# Reading a nanobody's interface with RimM

The target is the ribosome maturation factor RimM from Bacteroidota. Everything below, from the structures and contacts to each gain, loss or lack of change, is a computed estimate and not a measurement. Residues are numbered straight along each chain.

Target sequence: MRKEECYQLGTIQKPHGLRGEVAVFLDVDDPSLYTELESVFVDQGGQLIPFFIEGVNVQAQKAIFKFEEVDSVEAAGSLTGRELYLPLAALPPLEGNAFYYHEIIGFRLVDVTSGEVGTISEVISGQQDLLVADRAGIEILVPLHDELIVRLDREKQELHMQLPEGLLDIYLEA

Starting nanobody: DVQLVESGGGLVQPGGSLRLSCAASESIFKKDYFAWYRQGPGEQRELVAVIFSEDISHYADSVKGRFTISRDNAKNMVYLLMSNLRPEDTAVYYCNRFGMPPWGQGTQVTVSS

Structure prediction before any mutation:
């Protein structure tokens, strides 16, 4: 599993108890969604190694994990500081107009004034995020600002926005 | 409240040059992109240039190769360097947070022999 196909779930902070449990900080928006995990990837020297979970107990942003075959305080100690990862496909679904950036790649961008703009190919992260739409080989850069988002239609795979005035004119030759 | 103050306009002969300036408040500069628009007599406002970053800018075909938009993040300033000016460039020029109100008062550019 490649790191770019995953997101970070959290970091192992220290051993917990004497029988191989570890204390984990969960670096996610809603930790309660992870109470029934069956496995995670552990970053070991740049490689993501699958670990199977015997039990997990989540409390706020902290969790106690018991991994299969990690059965001593010494084994748990060897995991201290390692990062935990999950596949992007395992991200919890978002509702309404909230979305993950990877979710909208391939969606149609639709302007409320002019209609279909193009296909979303990329989101460039920065001080202000930029959405890149491909319209017949022309790359159109759009500020990805919450105030410009009208709605997300997951069923039709469309992101509806109110584009900045004059945007299409400056990118299109007509 | 967002404040954008345009300056640098004036009367210039065809072929001349001007540099327009736009002072943006600190409250918007870090998170926004900026554009210059213009509106000629009896015309609709049109986008002239946009700057997303110091390295990424785009221009209307009518000004491409003649105008340069730039930003100075340390000074919270946006500039429009206009060269080889033509009578059809006569307009009120507005600096604007790209796609967002409010509009400033603008600065008049008049290109006349």
């Amino acid at each position: 599993m490649r790191k770019e196909e995953c997101y970070q779930l959290g970091t192992i902070q220290k051993p917990h108890g004497l029988r191989g449990e570890v204390a984990v900080f969960l670096d996610v928006d809603d930790p309660s969604l992870y109470t029934e995990l069956e496995s995670v990837f552990v970053d070991q020297g740049g490689q993501l190694i699958p670990f199977f979970i015997e039990g997990v107990n989540v409390q706020a942003q902290k969790a106690i994990f018991k991994f299969e075959e990690v059965d001593s305080v010494e084994a748990a100690g060897s995991l201290t500081g390692r990062e935990l990862y999950l596949p992007l496909a395992a991200l919890p679904p978002l509702e309404g107009n909230a979305f993950y950036y990877h979710e909208i790649i391939g969606f149609r961008l639709v302007d409320v004034t002019s209609g279909e703009v193009g296909t979303i190919s990329e989101v460039i992260s920065g001080q202000q995020d930029l959405l890149v739409a491909d319209r017949a080989g022309i790359e159109i850069l759009v500020p990805l600002h919450d105030e410009l988002i009208v709605r997300l239609d997951r069923e039709k795979q469309e992101l509806h926005m109110q584009l900045p005035e004059g945007l299409l004119d400056i990118y299109l030759e007509a | 409240d967002v404040q954008l103050v345009e300056s640098g306009g004036g009367l210039v002969q065809p072929g001349g040059s001007l540099r327009l300036s736009c002072a943006a408040s600190e409250s918007i500069f870090k998170k926004d992109y900026f554009a210059w628009y213009r509106q000629g007599p009896g015309e609709q406002r049109e986008l002239v240039a946009v700057i997303f970053s110091e390295d990424i800018s785009h221009y209307a075909d009518s000004v491409k190769g003649r105008f340069t938009i730039s930003r100075d993040n340390a000074k919270n300033m946006v500039y429009l360097l206009m060269s080889n000016l033509r009578p059809e460039d006569t307009a009120v020029y507005y600096c604007n947070r790209f796609g967002m109100p409010p509009w400033g008062q603008g600065t008049q550019v008049t290109v006349s022999s």

## CDR1 and the end of CDR2

The starting nanobody is the first template, meaning the best design so far, on which each mutant is built. In its CDR1, Y33 lies against the target's Q128, L130 and P143. What happens with the swap Y33P?

Very little: by the model, this mutant is about as likely to bind, and the template stays. P33 still rests on Q128 and P143 but leaves L130. In CDR2, H58 loses its hydrogen bond to the target's Y171 and leans on I170 as well. A smaller nonpolar side chain probably suffices beside P143.

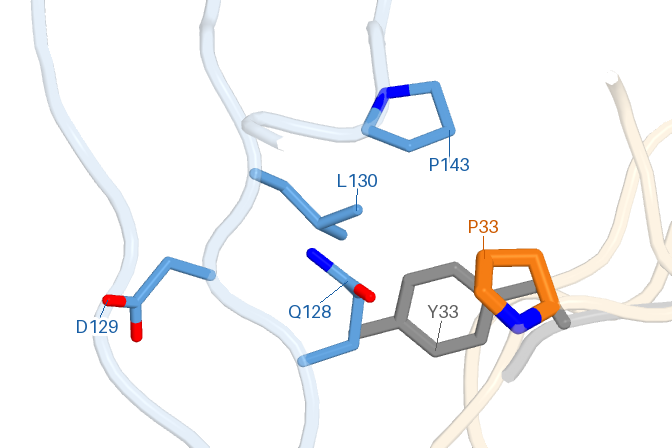
Close-up of the swap Y33P, with the old side chain in gray, the new one in orange and the target's Q128, D129, L130 and P143 in blue. These views use one predicted model apiece and draw its polar contacts as dashes; the description keeps to bonds found in a majority of the models.

Now take four swaps at once: K31L and D32S in CDR1, H58Y and Y59E in CDR2. On the template, H58 hydrogen-bonds to the target's Y171 and stacks against it, while the other three only graze the target: K31 at Q128, D32 at Q128 and H145, Y59 at I170. Does the set help?

It underperforms in silico by a wide margin, so the template is kept. The model finds no placement it trusts, which leaves no new contacts to interpret and no way to say which swap does the harm.

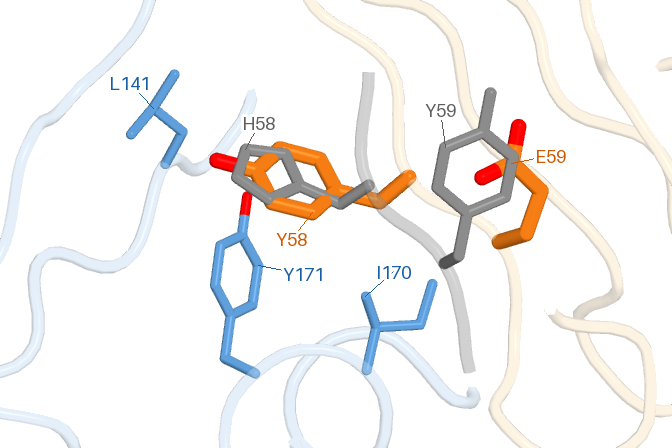
Close-up of the swaps H58Y and Y59E, with the target's L141, I170 and Y171.

What if H58 changes alone, to lysine? The swap is H58K, and the residue being replaced is the one that bonds to and stacks on the target's Y171.

This mutant is more likely to bind, by the model, and becomes the new template. K58 gives up the hydrogen bond but lies along both I170 and Y171, and the backbone of the binder's D61 now bonds to the target's E173. Lysine's longer chain plausibly covers more of this patch.

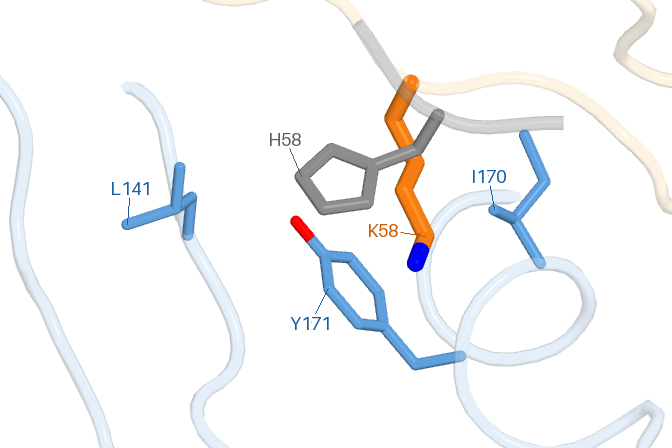
Close-up of the swap H58K, with the target's L141, I170 and Y171.

## The CDR3 loop

F98 in CDR3 sits among the target's P143, P164 and L167. Can a smaller nonpolar residue do its job, as in F98L?

Apparently so: the mutant performs on a par with the template in silico, though it doesn't replace it. L98 keeps P143 and P164 but not L167, which the binder's L47 now covers. Y33 also loses its contact with H145. The greasy character of the side chain seems to matter more here than its aromatic ring.

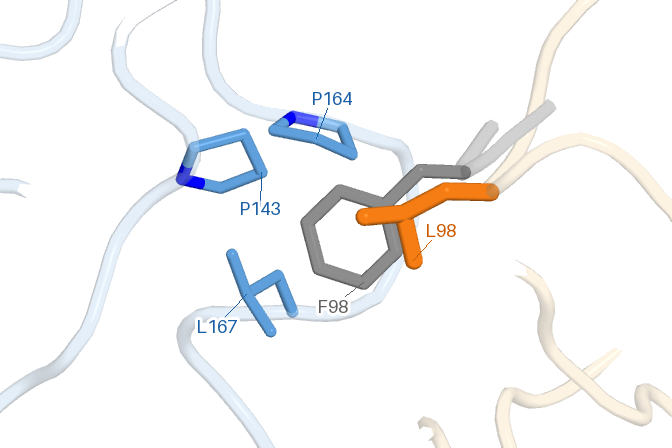
Close-up of the swap F98L, with the target's P143, P164 and L167.

Next door, G99 has no side chain and merely brushes the target's E165. Would G99P put the spot to better use?

No, it is far less likely to bind, by the model, and the template stands. P99 does touch P143, L148 and P164, but CDR1 suffers: the backbone of K30 loses its bond to Q128, and the side chain of Y33 leaves H145 and bonds to the backbone of Q128 instead of D129. Added bulk at 99 probably disturbs the fit around it.

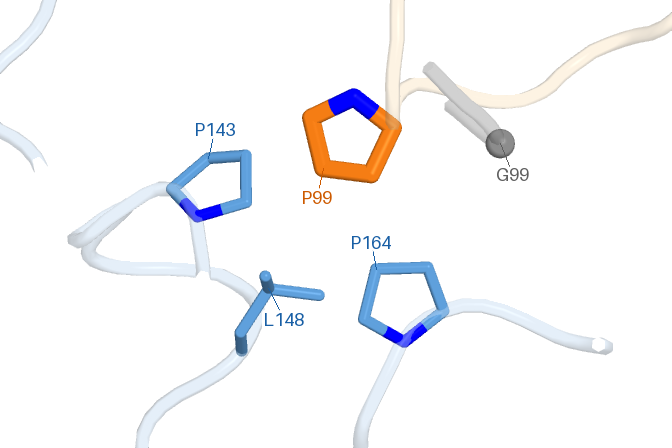
Close-up of the swap G99P, the old binder laid onto the new pose, with the target's P143, L148 and P164.

## CDR1 and CDR2 together

Consider K31G, D32F, I56L and Y59W in one mutant. On the template, D32 hydrogen-bonds to the target's H145. The others have only slight contact: K31 with Q127, Q128 and H145, I56 with L130 and L141, Y59 with I170. Are larger aromatics useful here?

Not in this combination, which underperforms in silico; the template remains. The whole pose shifts. F32 rests on Q128, and G31 bonds to it backbone to backbone, while L56 and W59 still do little. M100 gains H145, but Y33 loses P143 and its bond to the backbone of D129, and K30 loses its backbone bond to Q128. Nonpolar F32 cannot replace the bond D32 made, though the four swaps cannot be told apart.

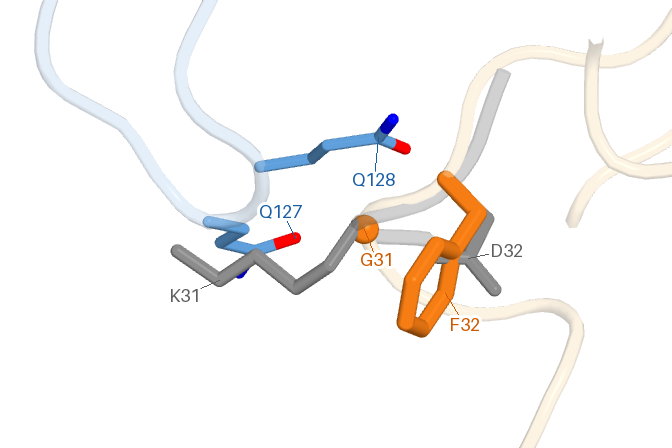
Close-up of the swaps K31G and D32F, the old binder laid onto the new pose, with the target's Q127 and Q128.

Another foursome: D32Q, F52Y, S53Q and M100V. D32 bonds to the target's H145, F52 packs against L130, L141 and P143, S53 grazes Q128, and M100 covers E147 and L148. Do the added polar groups pay off?

The mutant is less likely to bind, by the model, so the template holds. Y52 gains hydrogen bonds to Y171 and to the backbone of L141, though it leaves P143. Elsewhere there are losses: Q32 only grazes Q128, Q53 touches nothing steadily, V100 barely reaches E147, and CDR1 drops K30's backbone bond to Q128 and Y33's contacts with D129 and H145. Valine's smaller size may explain the thinner contact at 100, but the overall result belongs to the set.

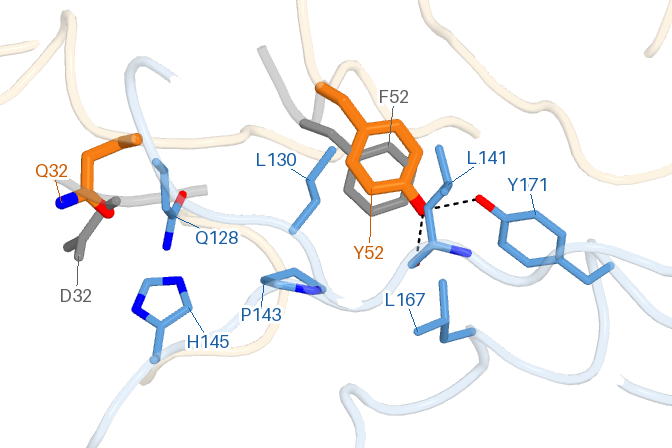
Close-up of the swaps F52Y and D32Q, with the target's Q128, L130, L141, P143, H145, L167 and Y171.

## The tip of CDR3

M100 packs on the target's E147 and L148. What does the polar swap M100H do?

It makes no real difference in silico, and the template is unchanged. H100 hydrogen-bonds to E147 and stays against it but leaves L148, and the neighboring R97 loses its salt bridge with E147. One polar contact seems to be traded for another.

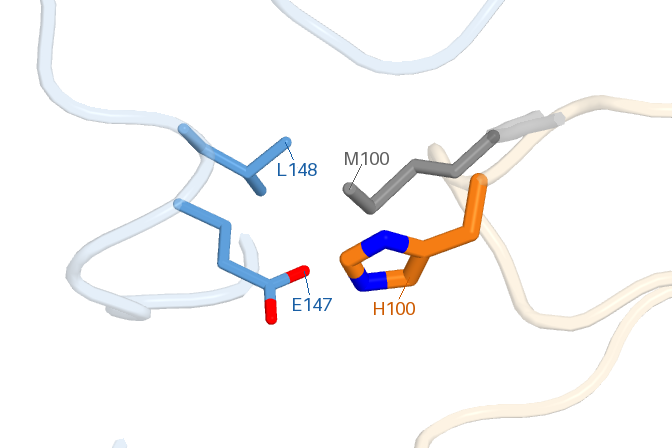
Close-up of the swap M100H, with the target's E147 and L148.

Suppose K30S, K31N, F98L and M100L come together. K30 bonds to the target's Q128 through its backbone, K31 grazes Q127, Q128 and H145, F98 sits on P143, P164 and L167, and M100 on E147 and L148. Is that too much change?

The model rates this mutant level with the template, which stays in place. S30 keeps the backbone bond, N31 only grazes Q128, and L98 holds P143 and P164 while L47 picks up L167. L100 has lighter contact than M100 had. Most of these swaps preserve the kind of contact already there, which may be why so little moves.

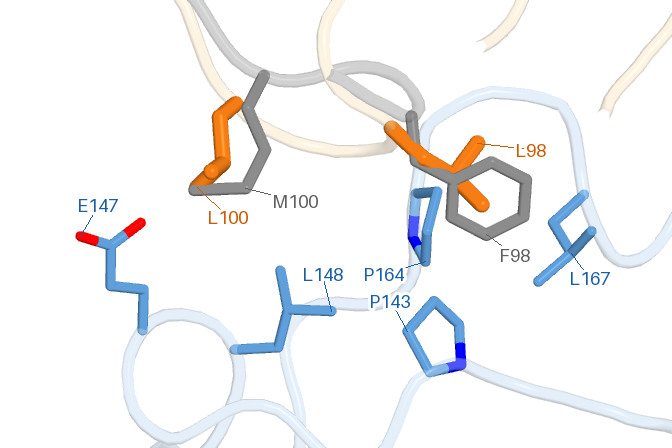
Close-up of the swaps F98L and M100L, with the target's P143, E147, L148, P164 and L167.

G99 again, still just brushing the target's E165: how does the long, charged side chain of G99K fare?

Badly. It falls far short of the template in silico, and the template is retained. No trustworthy placement emerges, so there are no contacts to read. A large side chain may simply have no room here.

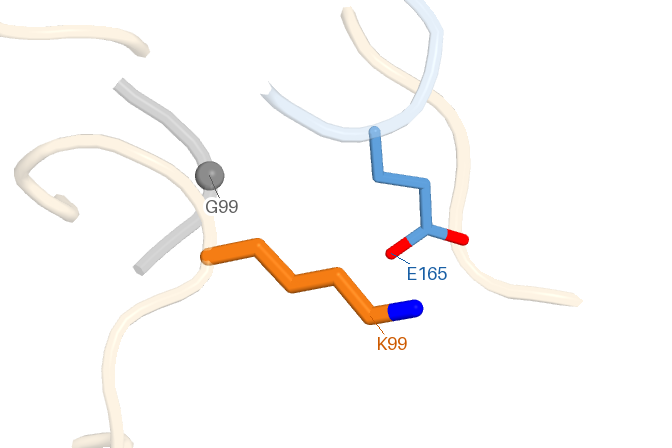
Close-up of the swap G99K, with the target's E165.

P101 makes no steady contact with the target. Could P101G matter at all?

It does: the mutant outperforms the template in silico and takes its place. G101 touches nothing either, and the only listed gain is that M100 now also packs on the target's H145. The contacts do little to explain the improvement.

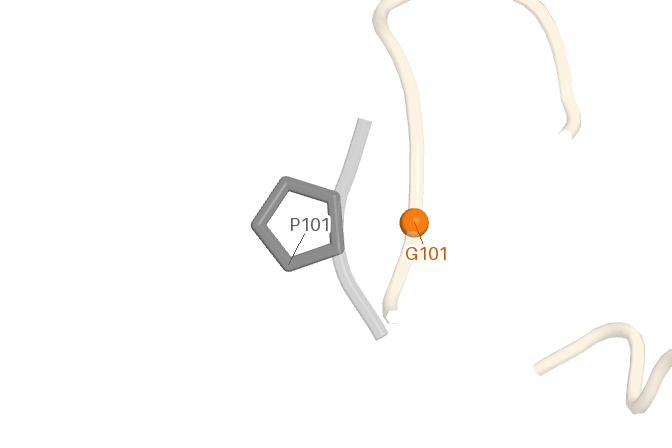
Close-up of the swap P101G, with no target residue near enough to be drawn.

## CDR2 and its neighbors

Four swaps go onto this new template: K31G, Y33V, F52Y and M100L. K31 grazes the target's Q127 and Q128. Y33 packs on Q128, D129, L130, P143 and H145 and bonds to the backbone of D129. F52 lies on L130, L141, P143 and L167, and M100 on H145, E147 and L148. Does trimming Y33 cost too much?

Not here: the mutant is more likely to bind, by the model, and becomes the template. V33 keeps only Q128 and P143, and R97 loses its salt bridge with E147. Y52 holds L130 and L141 and adds hydrogen bonds to Y171 and the backbone of L141, L100 matches M100's contacts, and D61 packs on E173. The polar group on Y52 may help offset the losses, but no single swap can claim the gain.

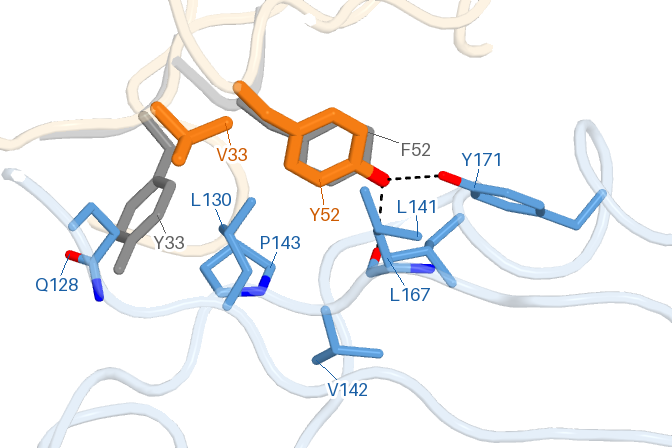
Close-up of the swaps F52Y and Y33V, with the target's Q128, L130, L141, V142, P143, L167 and Y171.

Y52 now packs on the target's L130 and L141 and bonds to Y171 and to the backbone of L141. Is the nonpolar swap Y52I a fair substitute?

Far from it. The mutant is much less likely to bind, by the model, and the template stays. I52 packs only on Y171, V33 leaves Q128, and L100 leaves H145, although F98 gains L148. Isoleucine is smaller than tyrosine and has no ring, so it probably fills this site poorly.

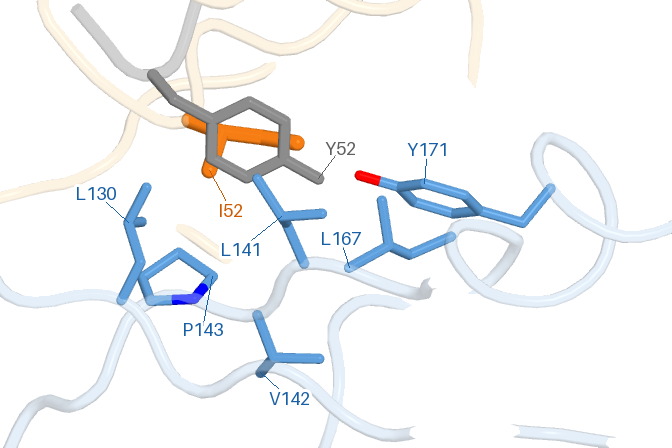
Close-up of the swap Y52I, with the target's L130, L141, V142, P143, L167 and Y171.

E54, also in CDR2, has no steady contact with the target. What should one expect of E54P?

The mutant comes out even with the template in silico and is not carried forward. P54 makes no steady contact either, which fits the flat result.

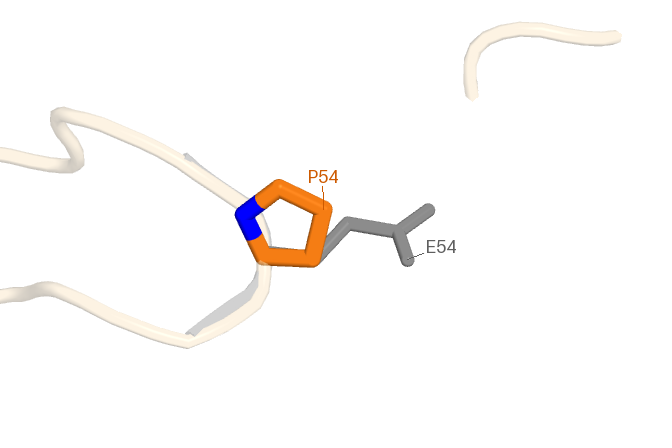
Close-up of the swap E54P, with no target residue near enough to be drawn.

## CDR3 and CDR1 once more

G99 now skims the target's L148 and P164. Is G99N, smaller than lysine and uncharged, acceptable?

It underperforms in silico, so the template is kept. N99 packs on P164 and E165, yet the added contact brings no benefit. Any side chain may be too bulky at this point.

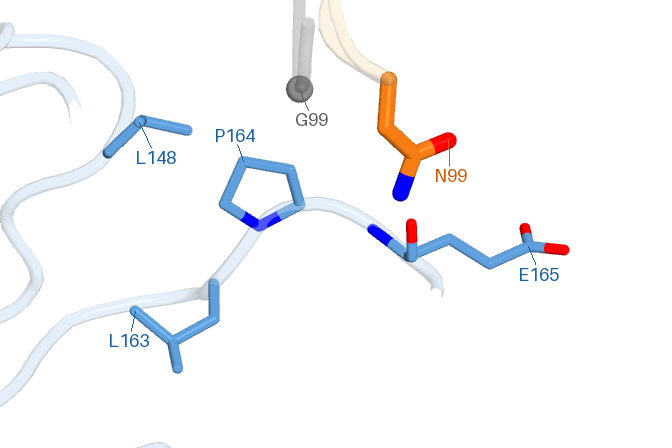
Close-up of the swap G99N, with the target's L148, L163, P164 and E165.

L100 packs on the target's H145, E147 and L148. What follows from L100P?

A mutant less likely to bind, by the model; the template survives. P100 still meets E147 and L148 but loses H145, perhaps because its side chain is smaller.

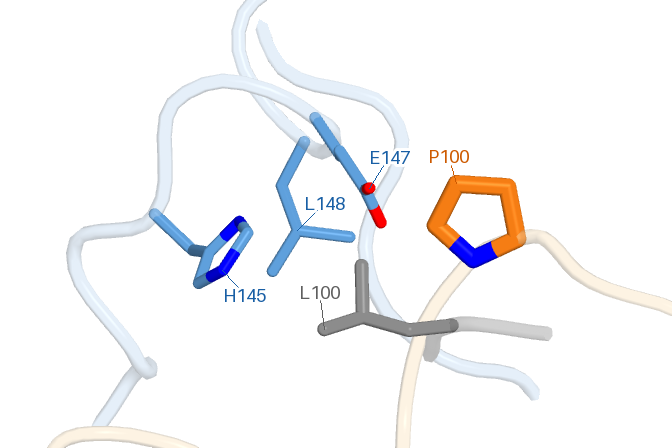
Close-up of the swap L100P, with the target's H145, E147 and L148.

In CDR1, K30 no longer has a steady contact with the target. Does K30S add something?

It adds contacts but no advantage: the model scores it much like the template, which stays. S30 hydrogen-bonds to Q127, and Y52 also packs on P143. A small polar bond at this edge seems to count for little.

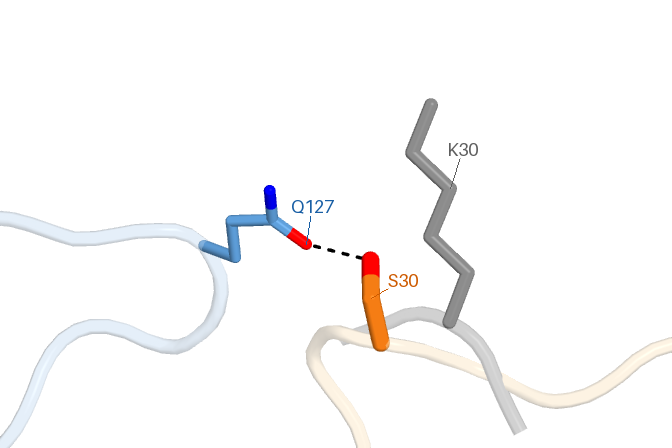
Close-up of the swap K30S, with the target's Q127.

Finally, G31H, Y52I, K58F and F98Y are combined. G31 grazes the target's Q127 and Q128, Y52 has its packing on L130 and L141 and its two hydrogen bonds, K58 lies on I170 and Y171, and F98 on P143, P164 and L167. Can the new aromatics make up for losing Y52?

They do not: the mutant underperforms heavily in silico, and the template is final. With no reliable placement, there are no new contacts to compare. Y52I was already very costly alone, so the other three swaps cannot be judged.

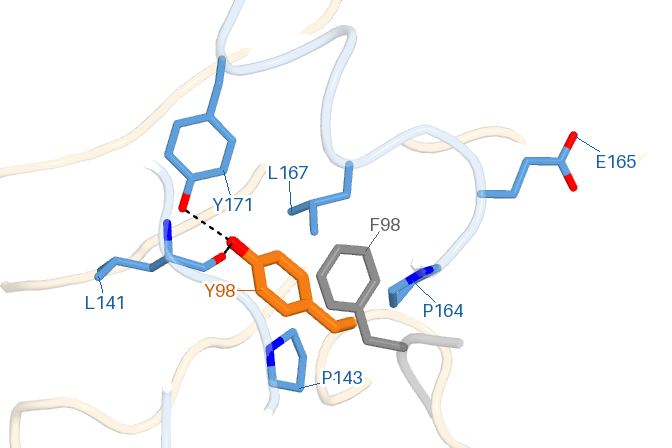
Close-up of the swap F98Y, with the target's L141, P143, P164, E165, L167 and Y171.

## The whole interface

The best design carries K31G, Y33V, F52Y, H58K, M100L and P101G, and the model ranks it far above the starting nanobody.

Final sequence: DVQLVESGGGLVQPGGSLRLSCAASESIFKGDVFAWYRQGPGEQRELVAVIYSEDISKYADSVKGRFTISRDNAKNMVYLLMSNLRPEDTAVYYCNRFGLGPWGQGTQVTVSS

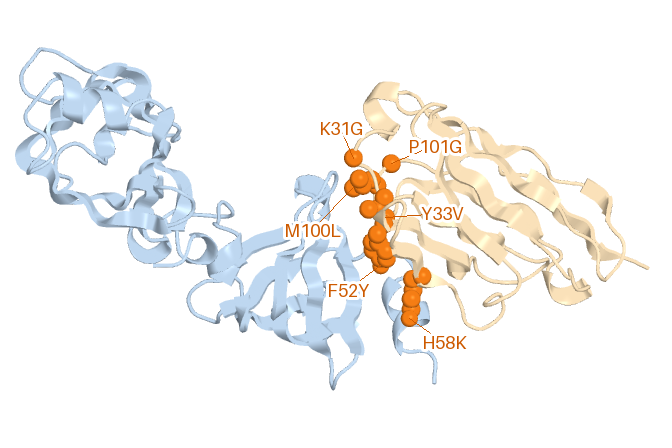
The whole final complex, target in pale blue and binder in pale orange, with the side chains that differ from the start as orange spheres.

## What this target wants from a binder

The predictions favor a mostly nonpolar binder surface with a few well-placed polar groups.

At 52, they favor a large aromatic over isoleucine. Tyrosine can also bond to the target's Y171 and the backbone of L141, but it was never compared with phenylalanine alone. At 58, lysine beats histidine, lying along I170 and Y171; tyrosine and phenylalanine appeared only in failed combinations.

At 98, a nonpolar side chain suits P143 and P164, with phenylalanine and leucine about equal. At 100, leucine, methionine and even histidine are tolerated beside E147, while proline is worse. At 33, a small nonpolar residue seems to be enough against Q128 and P143.

Position 99 should stay glycine: proline, lysine and asparagine all lose. Glycine is also preferred at 101, for reasons the contacts don't show. Changes at D32 occurred only in losing combinations, so caution there is sensible but unproven.

In the framework, Y37 and R45 hold the target's E165, and L47 covers G166 and I170; none of the three was varied. R97's salt bridge with E147 looks dispensable, since it is absent from the best design. One blemish remains: the binder's acidic D61 sits close to the target's acidic E173, even as its backbone bonds there.